# Fitting a nanobody to an MGMT family protein

The target is an MGMT family protein from the Vibrio harveyi group. The surface covered by the binder, a 115-residue nanobody, combines a helical face, where glycines leave the backbone exposed, with loops bearing arginine, lysine, histidine and asparagine.

Target sequence: MTKTNWQEILHLLQQSVPEGTITTYGDLSLKFYGHKVGGQAIGTMLGTAVERDSRNVRFTNRVIRNDGQLIKHNGQASQLIKEGIPLKDGRVDLSKANRAELGGCV

Starting nanobody: QLQLVESGGGLVQAGGSMRLSCAASRNIGFLVVGWHRQAPGKQRELVAKISIVGTDYADSVKGRFTISRDNTKNTVYLQMNSLKVEDTAVYYCAALDEWIFKDYWGQGTQVTVSS

In silico complex, binder last:
Amino acid sequence: MTKTNWQEILHLLQQSVPEGTITTYGDLSLKFYGHKVGGQAIGTMLGTAVERDSRNVRFTNRVIRNDGQLIKHNGQASQLIKEGIPLKDGRVDLSKANRAELGGCV
Amino acid sequence: QLQLVESGGGLVQAGGSMRLSCAASRNIGFLVVGWHRQAPGKQRELVAKISIVGTDYADSVKGRFTISRDNTKNTVYLQMNSLKVEDTAVYYCAALDEWIFKDYWGQGTQVTVSS
């Protein structure tokens, strides 16, 4: 398993997940680890990015849990609504949201 | 691993003041940190919380309690003023990491308010 630091994930979000798009923990896990069960490692690195600079939420807020559930204390919902991301029943409507293309497993 | 250690509790007269401290083993400024309390025979209740988006308080303590943090010391504080007998409880510090959906709890500190 290749070790990935928080700077690499932040850089990927900046390059490949523009305003108006989202990605998921599962998609990031697949991109960096070749499987979809690395969500806790992904979450740790997202949290580290925000720890280093809280303004990084503008990028990490585009990362959604696999079931569309939102984080409550980061301003995630209001940011995604402002960016045009469709919500349904308090979750991202993953059937309609524009999902960023991260490429395949490396 | 995150460890939380509460301090500052004890006995205080009604109308008095007390400050609780929650010392963390690492930086918690990006987490949701809250104070909860549990009086004998009652359910644990949220008293105050602080996060990167602000603070929030239970109605019963608004105007009397203030939550704050010092990220250089990895410490969150609860300033309790105008204390009442009904504020008597064990006070717990808790931190929630929403990125990994995990919470951490301290051992608690007793606050006793006498009339």

All structures and binding effects here are computed predictions, with no experimental measurements behind them. Numbering is sequential along each chain and follows no antibody scheme. Each candidate edits the binding loops (CDR1, CDR2 and CDR3) of the best design so far and is compared with that design.

## The binding loops around target Arg65, His73 and Glu51

Problem: Binder Phe101, in CDR3, rests against target Arg65. Is the nanobody a worse binder after Phe101Trp?

Solution: No, it is predicted to bind better, and the edit is kept. Trp101 touches target Tyr25 as well as Arg65, while binder Phe30 loses contact with target Val50. The larger ring probably helps by covering more surface.

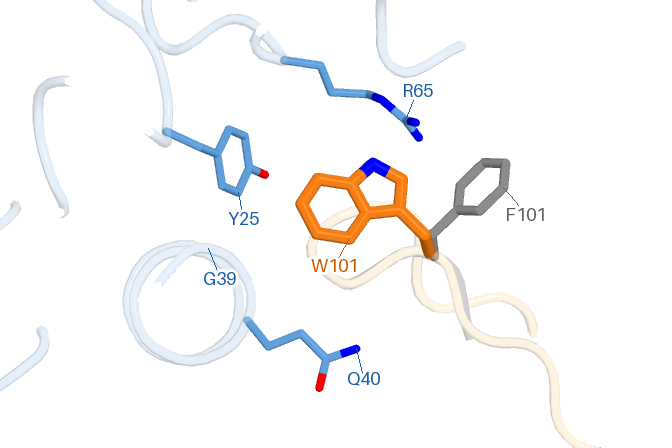
Phe101Trp, with the old side chain in gray, the new one in orange and target residues, including Tyr25 and Arg65, in blue. Dashes in these pictures mark polar contacts in a single prediction; the text goes by what most predictions agree on, which may be fewer bonds.

Problem: Binder Ile52, in CDR2, touches target Asn74. Binder Glu98, in CDR3, lies against target Ile71 and His73, hydrogen-bonding to the His73 side chain and the backbone of Lys72 and His73. Would Ile52Tyr with Glu98Trp make the complex more or less stable?

Solution: Far less stable in the prediction, with no reliable binding arrangement. Tryptophan cannot reproduce the glutamate's hydrogen bonds, a plausible cause, though either edit could contribute.

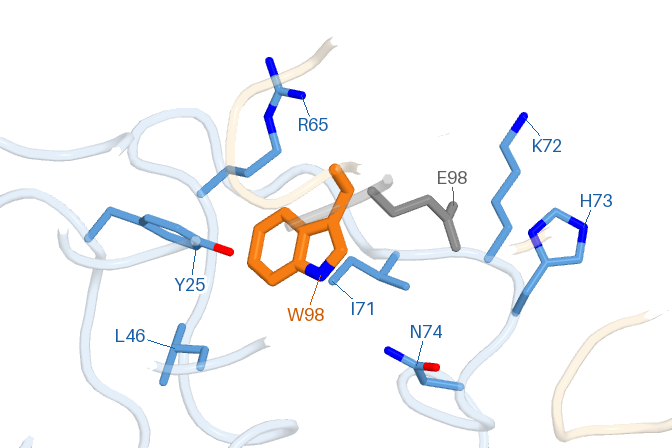
Glu98Trp overlaid on the earlier pose, near target Ile71, Lys72 and His73.

Problem: Binder Phe30, in CDR1, covers Gly47 and Glu51 on the target helix. Is Phe30Met deleterious to binding?

Solution: Yes, it is predicted to be deleterious. Met30 touches target Val50 and Glu51 but leaves Gly47, and binder Trp99 gains contact with target Thr60. A flat ring may cover the glycine better than a flexible chain does.

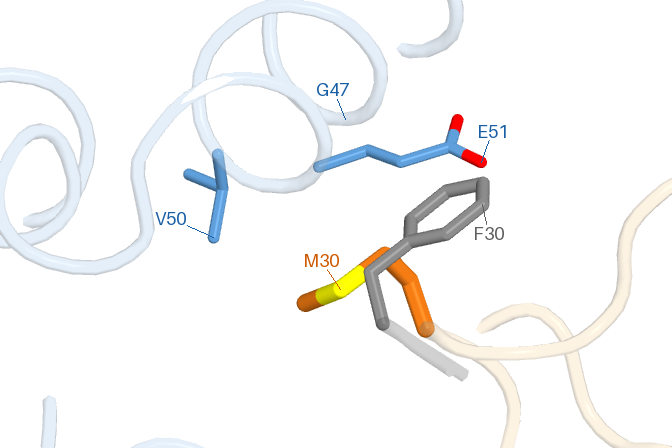
Phe30Met beside target Gly47, Val50 and Glu51.

Problem: Glu98Asp shortens the side chain bonded to target Lys72 and His73 while keeping its charge. Does the nanobody bind worse?

Solution: Yes, predicted binding is far worse, and no dependable pose emerges. Charge alone appears insufficient: the carboxylate probably needs glutamate's length to reach the loop backbone.

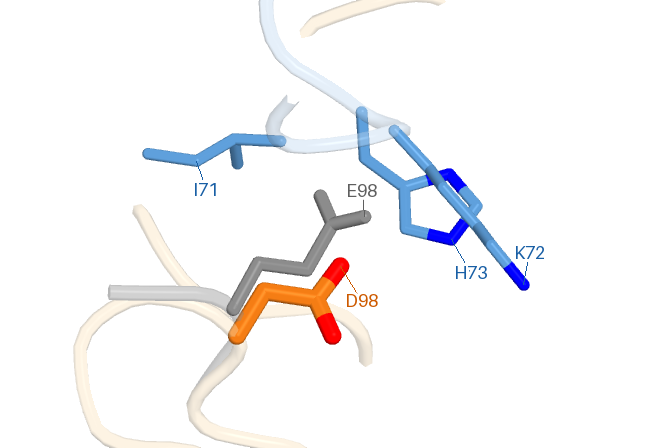
Glu98Asp beside target Ile71, Lys72 and His73.

Problem: Binder Val53, in CDR2, touches target His73 and Asn74, while binder Trp101 spans target Tyr25 and Arg65. Would Val53Leu with Trp101Gly raise or lower the stability of the complex?

Solution: Computed stability falls sharply, and the binder's placement is uncertain. Glycine removes a packing surface and may loosen CDR3, while leucine may crowd the target loop. Their effects cannot be separated.

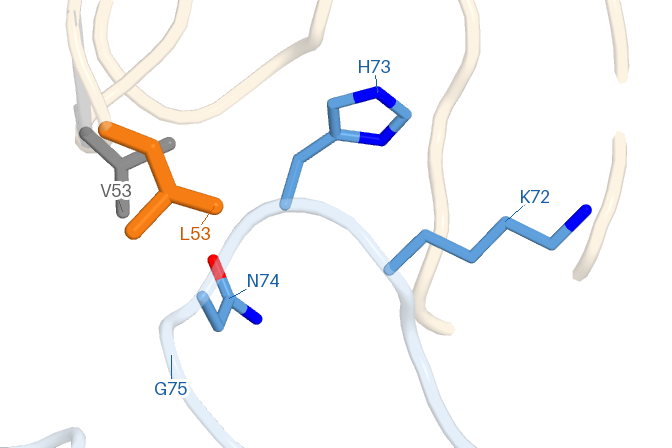
Val53Leu overlaid on the earlier pose, near target His73 and Asn74.

Problem: Ile52Val trims the side chain on target Asn74, and Glu98Tyr replaces the acid bonded to target Lys72 and His73. Is the pair deleterious?

Solution: Yes, severely so in the prediction, which offers no trustworthy pose. Losing the carboxylate is the likelier cause, given the aspartate result.

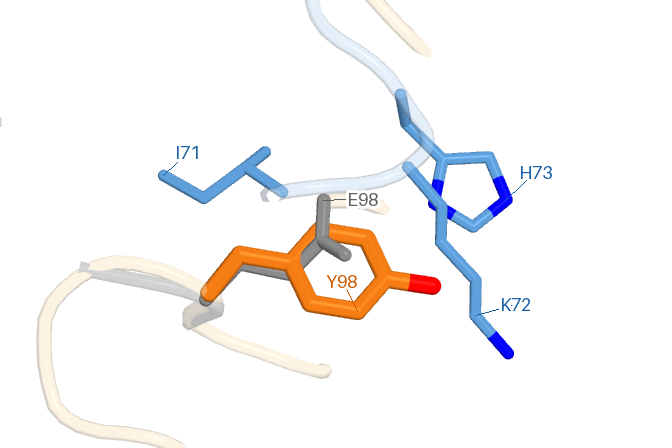
Glu98Tyr overlaid on the earlier pose, near target Ile71, Lys72 and His73.

Problem: Phe30Ser removes the ring over target Gly47 and Glu51, and Glu98His changes the partner of target Lys72 and His73. Is this candidate a worse binder?

Solution: Yes, it is expected to bind far worse, and its position is unresolved. Serine is small and histidine lacks a negative charge, so the hold on both helix and loop may suffer.

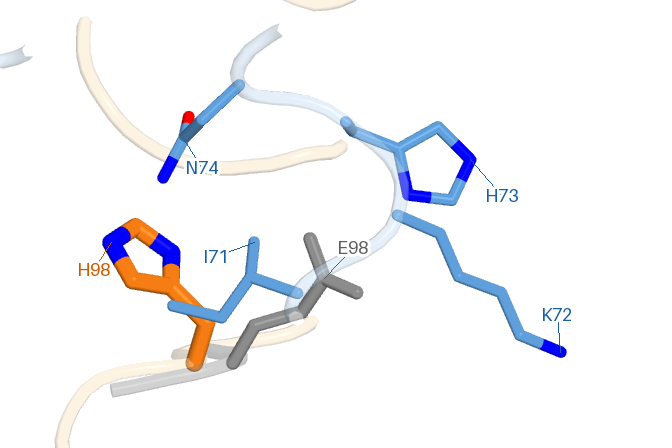
Glu98His overlaid on the earlier pose, near target residues Ile71 through Asn74.

## The target helix and neighboring Tyr25

Problem: Binder Trp99, in CDR3, nestles among target Gly43, Leu46, Gly47, Val50 and Ile71, with a backbone hydrogen bond to Tyr25. Binder Trp101 touches target Tyr25 and Arg65. Would Trp99Gln with Trp101Tyr make the complex more or less stable?

Solution: Much less stable, as modelled, with no convincing docking. Glutamine probably fills the largely nonpolar site poorly, although the edit at 101 may also matter.

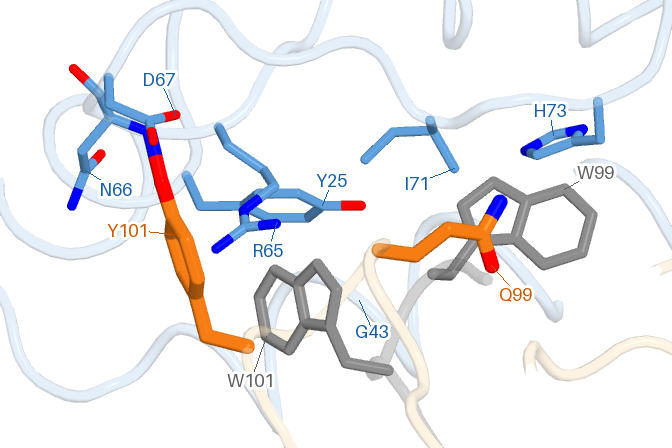
Trp99Gln and Trp101Tyr near target Tyr25, Gly43, Arg65 and Ile71.

Problem: Trp99Ser alone removes the ring between the target helix and Ile71. Is it deleterious?

Solution: Yes, the predicted loss is large, and the binder cannot be placed reliably. Serine could in principle keep the backbone hydrogen bond, so the missing side-chain packing is the likely cause.

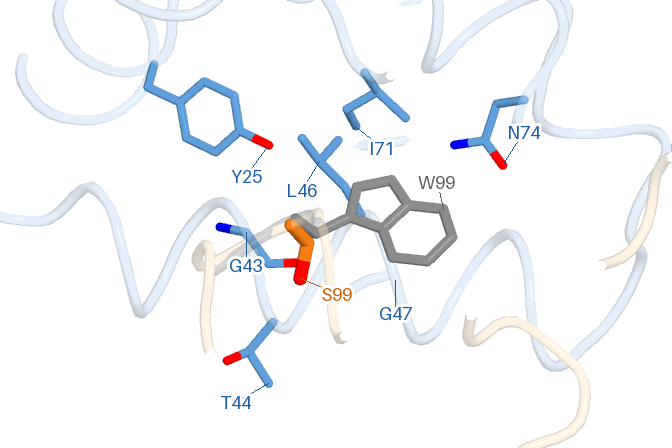
Trp99Ser overlaid on the earlier pose, near target Gly43, Leu46, Gly47 and Ile71.

Problem: Binder Asn27, in CDR1, touches and hydrogen-bonds to target Glu51, while binder Trp99 fills the space beside target Leu46 and Ile71. Is binding worse after Asn27Gly with Trp99Tyr?

Solution: No, predicted binding is better, and both edits join Trp101 in the best design so far. Tyr99 keeps the tryptophan's contacts except Val50 and adds a hydrogen bond to target Asn74. Gly27 only grazes Glu51, but binder Gly29 and Phe30 now make backbone hydrogen bonds to it, and Phe30 regains Val50. The gain may come from the new hydroxyl, from glycine letting CDR1 settle, or from both.

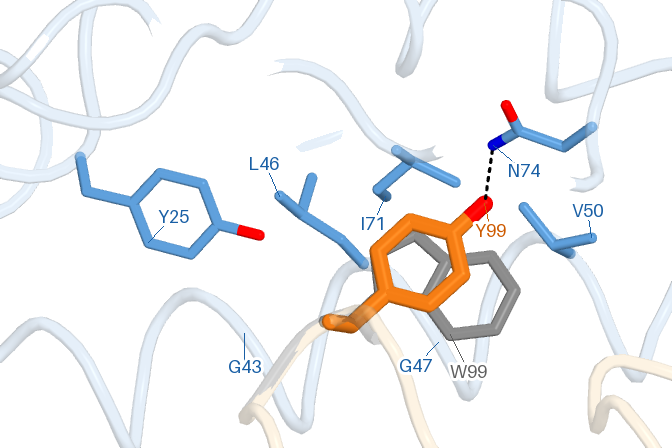
Trp99Tyr among target Tyr25, Leu46, Ile71 and Asn74.

Problem: Binder Gly27 brushes target Glu51, and binder Gly29 bonds to it through the backbone. Would Gly27Asp with Gly29Asp make the complex more or less stable?

Solution: Far less stable, by prediction, with no well-defined pose. The added acids may repel Glu51, or the loop may need glycine's flexibility.

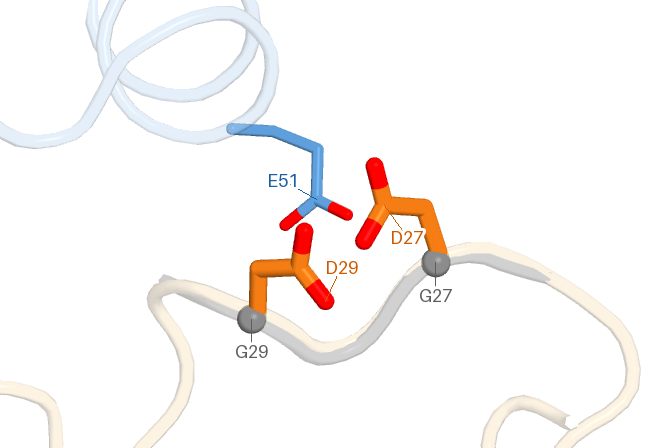
Gly27Asp and Gly29Asp overlaid on the earlier pose, near target Glu51.

Problem: Binder Phe30 covers target Gly47, Val50 and Glu51, and binder Trp101 meets target Tyr25 and Arg65. Is Phe30Leu with Trp101Leu deleterious?

Solution: Yes, it is computed to be strongly deleterious. Leu30 loses Gly47, Leu101 loses Tyr25, and the CDR1 backbone bonds to Glu51 disappear. Binder Lys49 also loses its hydrogen bond to target His73, and binder Val53 leaves target Asn74. New contacts, from binder Ser51 to His73 and the Glu98 backbone to Arg65, apparently cannot compensate. Removing both rings may shift the whole binder.

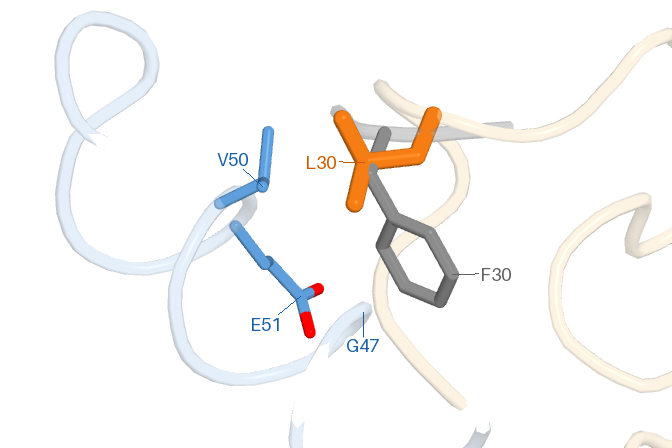
Phe30Leu beside target Gly47, Val50 and Glu51.

Problem: Phe30Tyr adds a hydroxyl to the ring over target Gly47, Val50 and Glu51. Does the nanobody bind worse?

Solution: No, predicted binding is about the same, and Phe30 stays. Tyrosine preserves the packing and the backbone bond to Glu51, suggesting that the ring matters and the hydroxyl adds little.

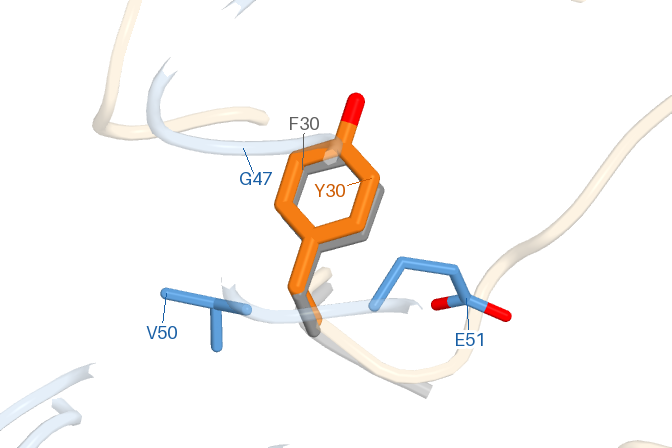
Phe30Tyr beside target Gly47, Val50 and Glu51.

## The target's Ile71 to Asn74 loop and its surroundings

Problem: Binder Glu98 hydrogen-bonds to target Lys72 and His73, and binder Trp101 lies against target Tyr25 and Arg65. Would Glu98Phe with Trp101Asp make the complex more or less stable?

Solution: The modelled complex is far less stable. Asp101 forms a salt bridge with Arg65, and binder Tyr99 gains a hydrogen bond to target Thr60. Phe98 touches target Ile71, His73 and Asn74, but the glutamate's hydrogen bonds are gone, as is the one from binder Lys49 to His73. That polar network seems to outweigh the new contacts.

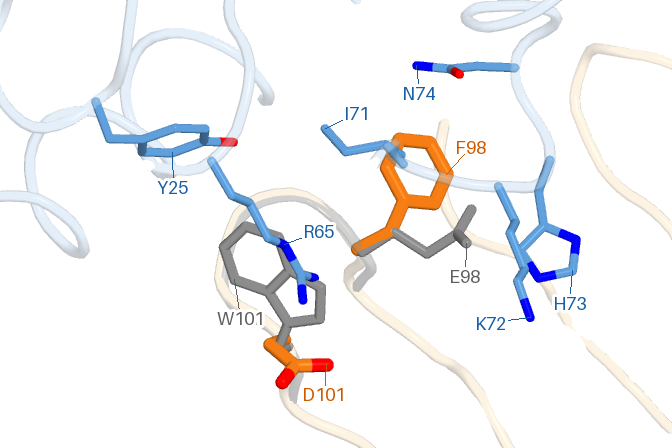
Glu98Phe and Trp101Asp near target Arg65, Ile71 and His73.

Problem: Binder Ile52 touches target Asn74, to which binder Tyr99 hydrogen-bonds while lying against the helix. Is Ile52Gln with Tyr99Ile deleterious?

Solution: Yes, the expected penalty is large, with no credible pose. Isoleucine offers neither a flat ring nor a hydroxyl, which may explain it, but the glutamine could share the blame.

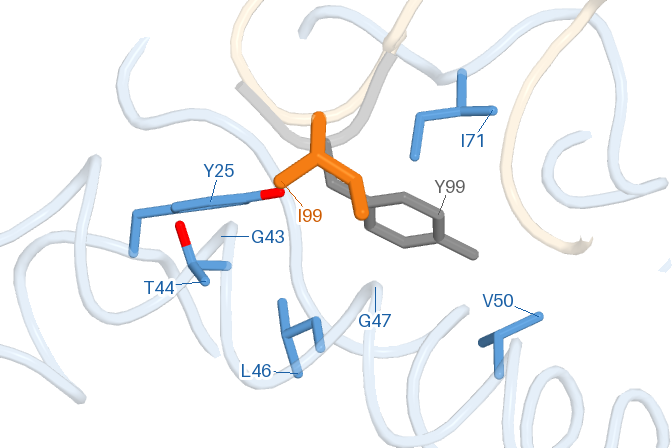
Tyr99Ile overlaid on the earlier pose, near target Gly43, Leu46 and Ile71.

Problem: Tyr99Ser keeps a hydroxyl but removes the ring touching target Gly43, Leu46, Gly47 and Ile71. Is this candidate a worse binder?

Solution: Yes, far worse in the prediction, and its placement is doubtful. Serine is probably too short to fill the site or reach target Asn74.

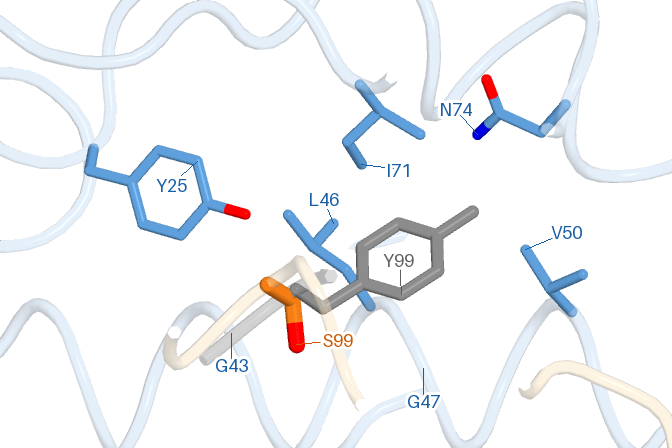
Tyr99Ser overlaid on the earlier pose, near target Leu46, Ile71 and Asn74.

Problem: Binder Ile52 rests on target Asn74, and binder Trp101 on target Tyr25 and Arg65. Would Ile52Leu with Trp101Met make the complex more or less stable?

Solution: More stable, as computed, so both edits are carried forward. Leu52 still touches Asn74, Met101 keeps only Arg65, and binder Ser51 gains contact with target His73. CDR2 may sit more comfortably, but the contacts do not clearly explain the gain, and neither edit is tested alone.

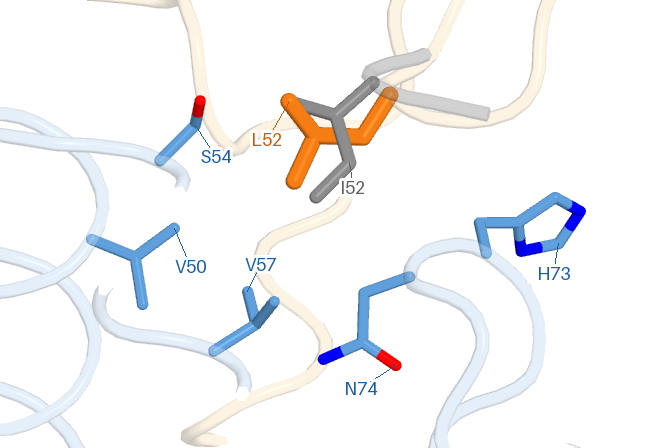
Ile52Leu near target Val50, His73 and Asn74.

Problem: Phe30His puts a polar ring over target Gly47, Val50 and Glu51, and Glu98Leu removes the acid bonded to target Lys72 and His73. Is the pair deleterious?

Solution: Yes, predicted binding drops steeply, leaving no reliable structure. Leucine's side chain cannot hydrogen-bond, which likely matters and obscures any effect of histidine.

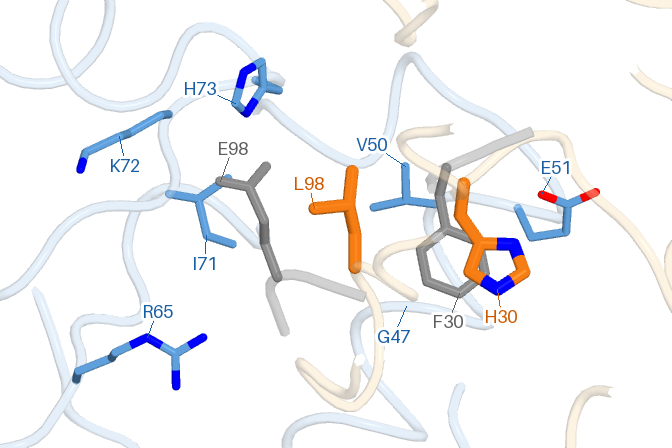
Glu98Leu and Phe30His overlaid on the earlier pose, near target Gly47, Glu51, Lys72 and His73.

Problem: Binder Val32, in CDR1, touches target His73, and binder Leu52 touches target Asn74. Is binding worse after Val32Trp with Leu52Ile?

Solution: Yes, it is predicted to be far worse. Both positions keep their partners, but His73 loses its hydrogen bond with binder Lys49 and its contact with binder Ser51. Earlier designs tolerate Ile52, so crowding by tryptophan is the likelier main cause.

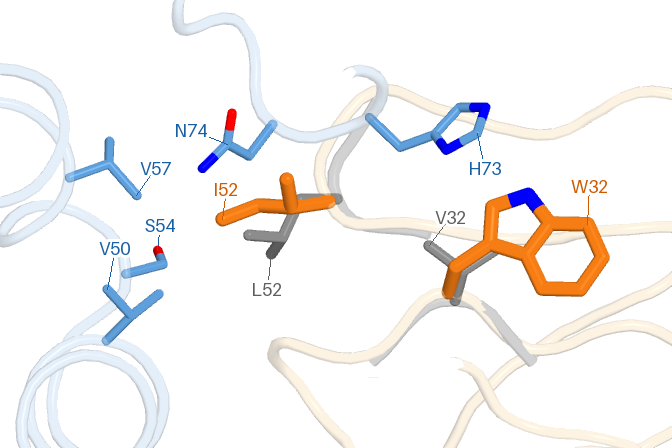
Leu52Ile and Val32Trp near target His73 and Asn74.

## The whole interface

The best design overall carries Asn27Gly, Ile52Leu, Trp99Tyr and Phe101Met relative to the starting nanobody, and is predicted to bind far better than it.

Final sequence: QLQLVESGGGLVQAGGSMRLSCAASRGIGFLVVGWHRQAPGKQRELVAKISLVGTDYADSVKGRFTISRDNTKNTVYLQMNSLKVEDTAVYYCAALDEYIMKDYWGQGTQVTVSS

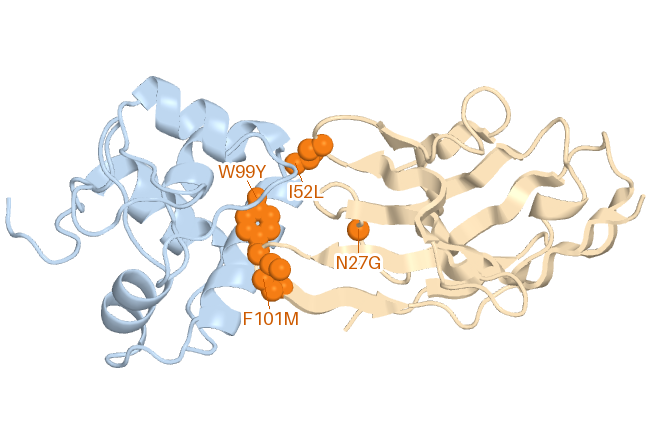
The final complex, with the target in pale blue, the binder in pale orange and side chains that differ from the start as orange spheres.

The predictions favor two anchors in the binder's CDR3. Position 98 calls for glutamate, which reaches target Lys72 and His73; every candidate replacing it fares far worse, even with aspartate. Position 99 calls for a large aromatic ring against the target helix, with tyrosine also reaching Asn74.

In CDR1, they favor phenylalanine or tyrosine at 30 over target Gly47, with glycines at 27 and 29 near target Glu51. Around target His73 and Asn74, the preferred binder has modest aliphatic side chains at 32, 52 and 53 and a hydrogen bond from Lys49. At 101, tryptophan and methionine both appear in improved designs, lying against target Arg65.

The predictions argue against shrinking position 99 or giving up the ring at 30. Less certainly, because the evidence comes from paired edits, they also discourage acids near target Glu51 and extra bulk beside target His73.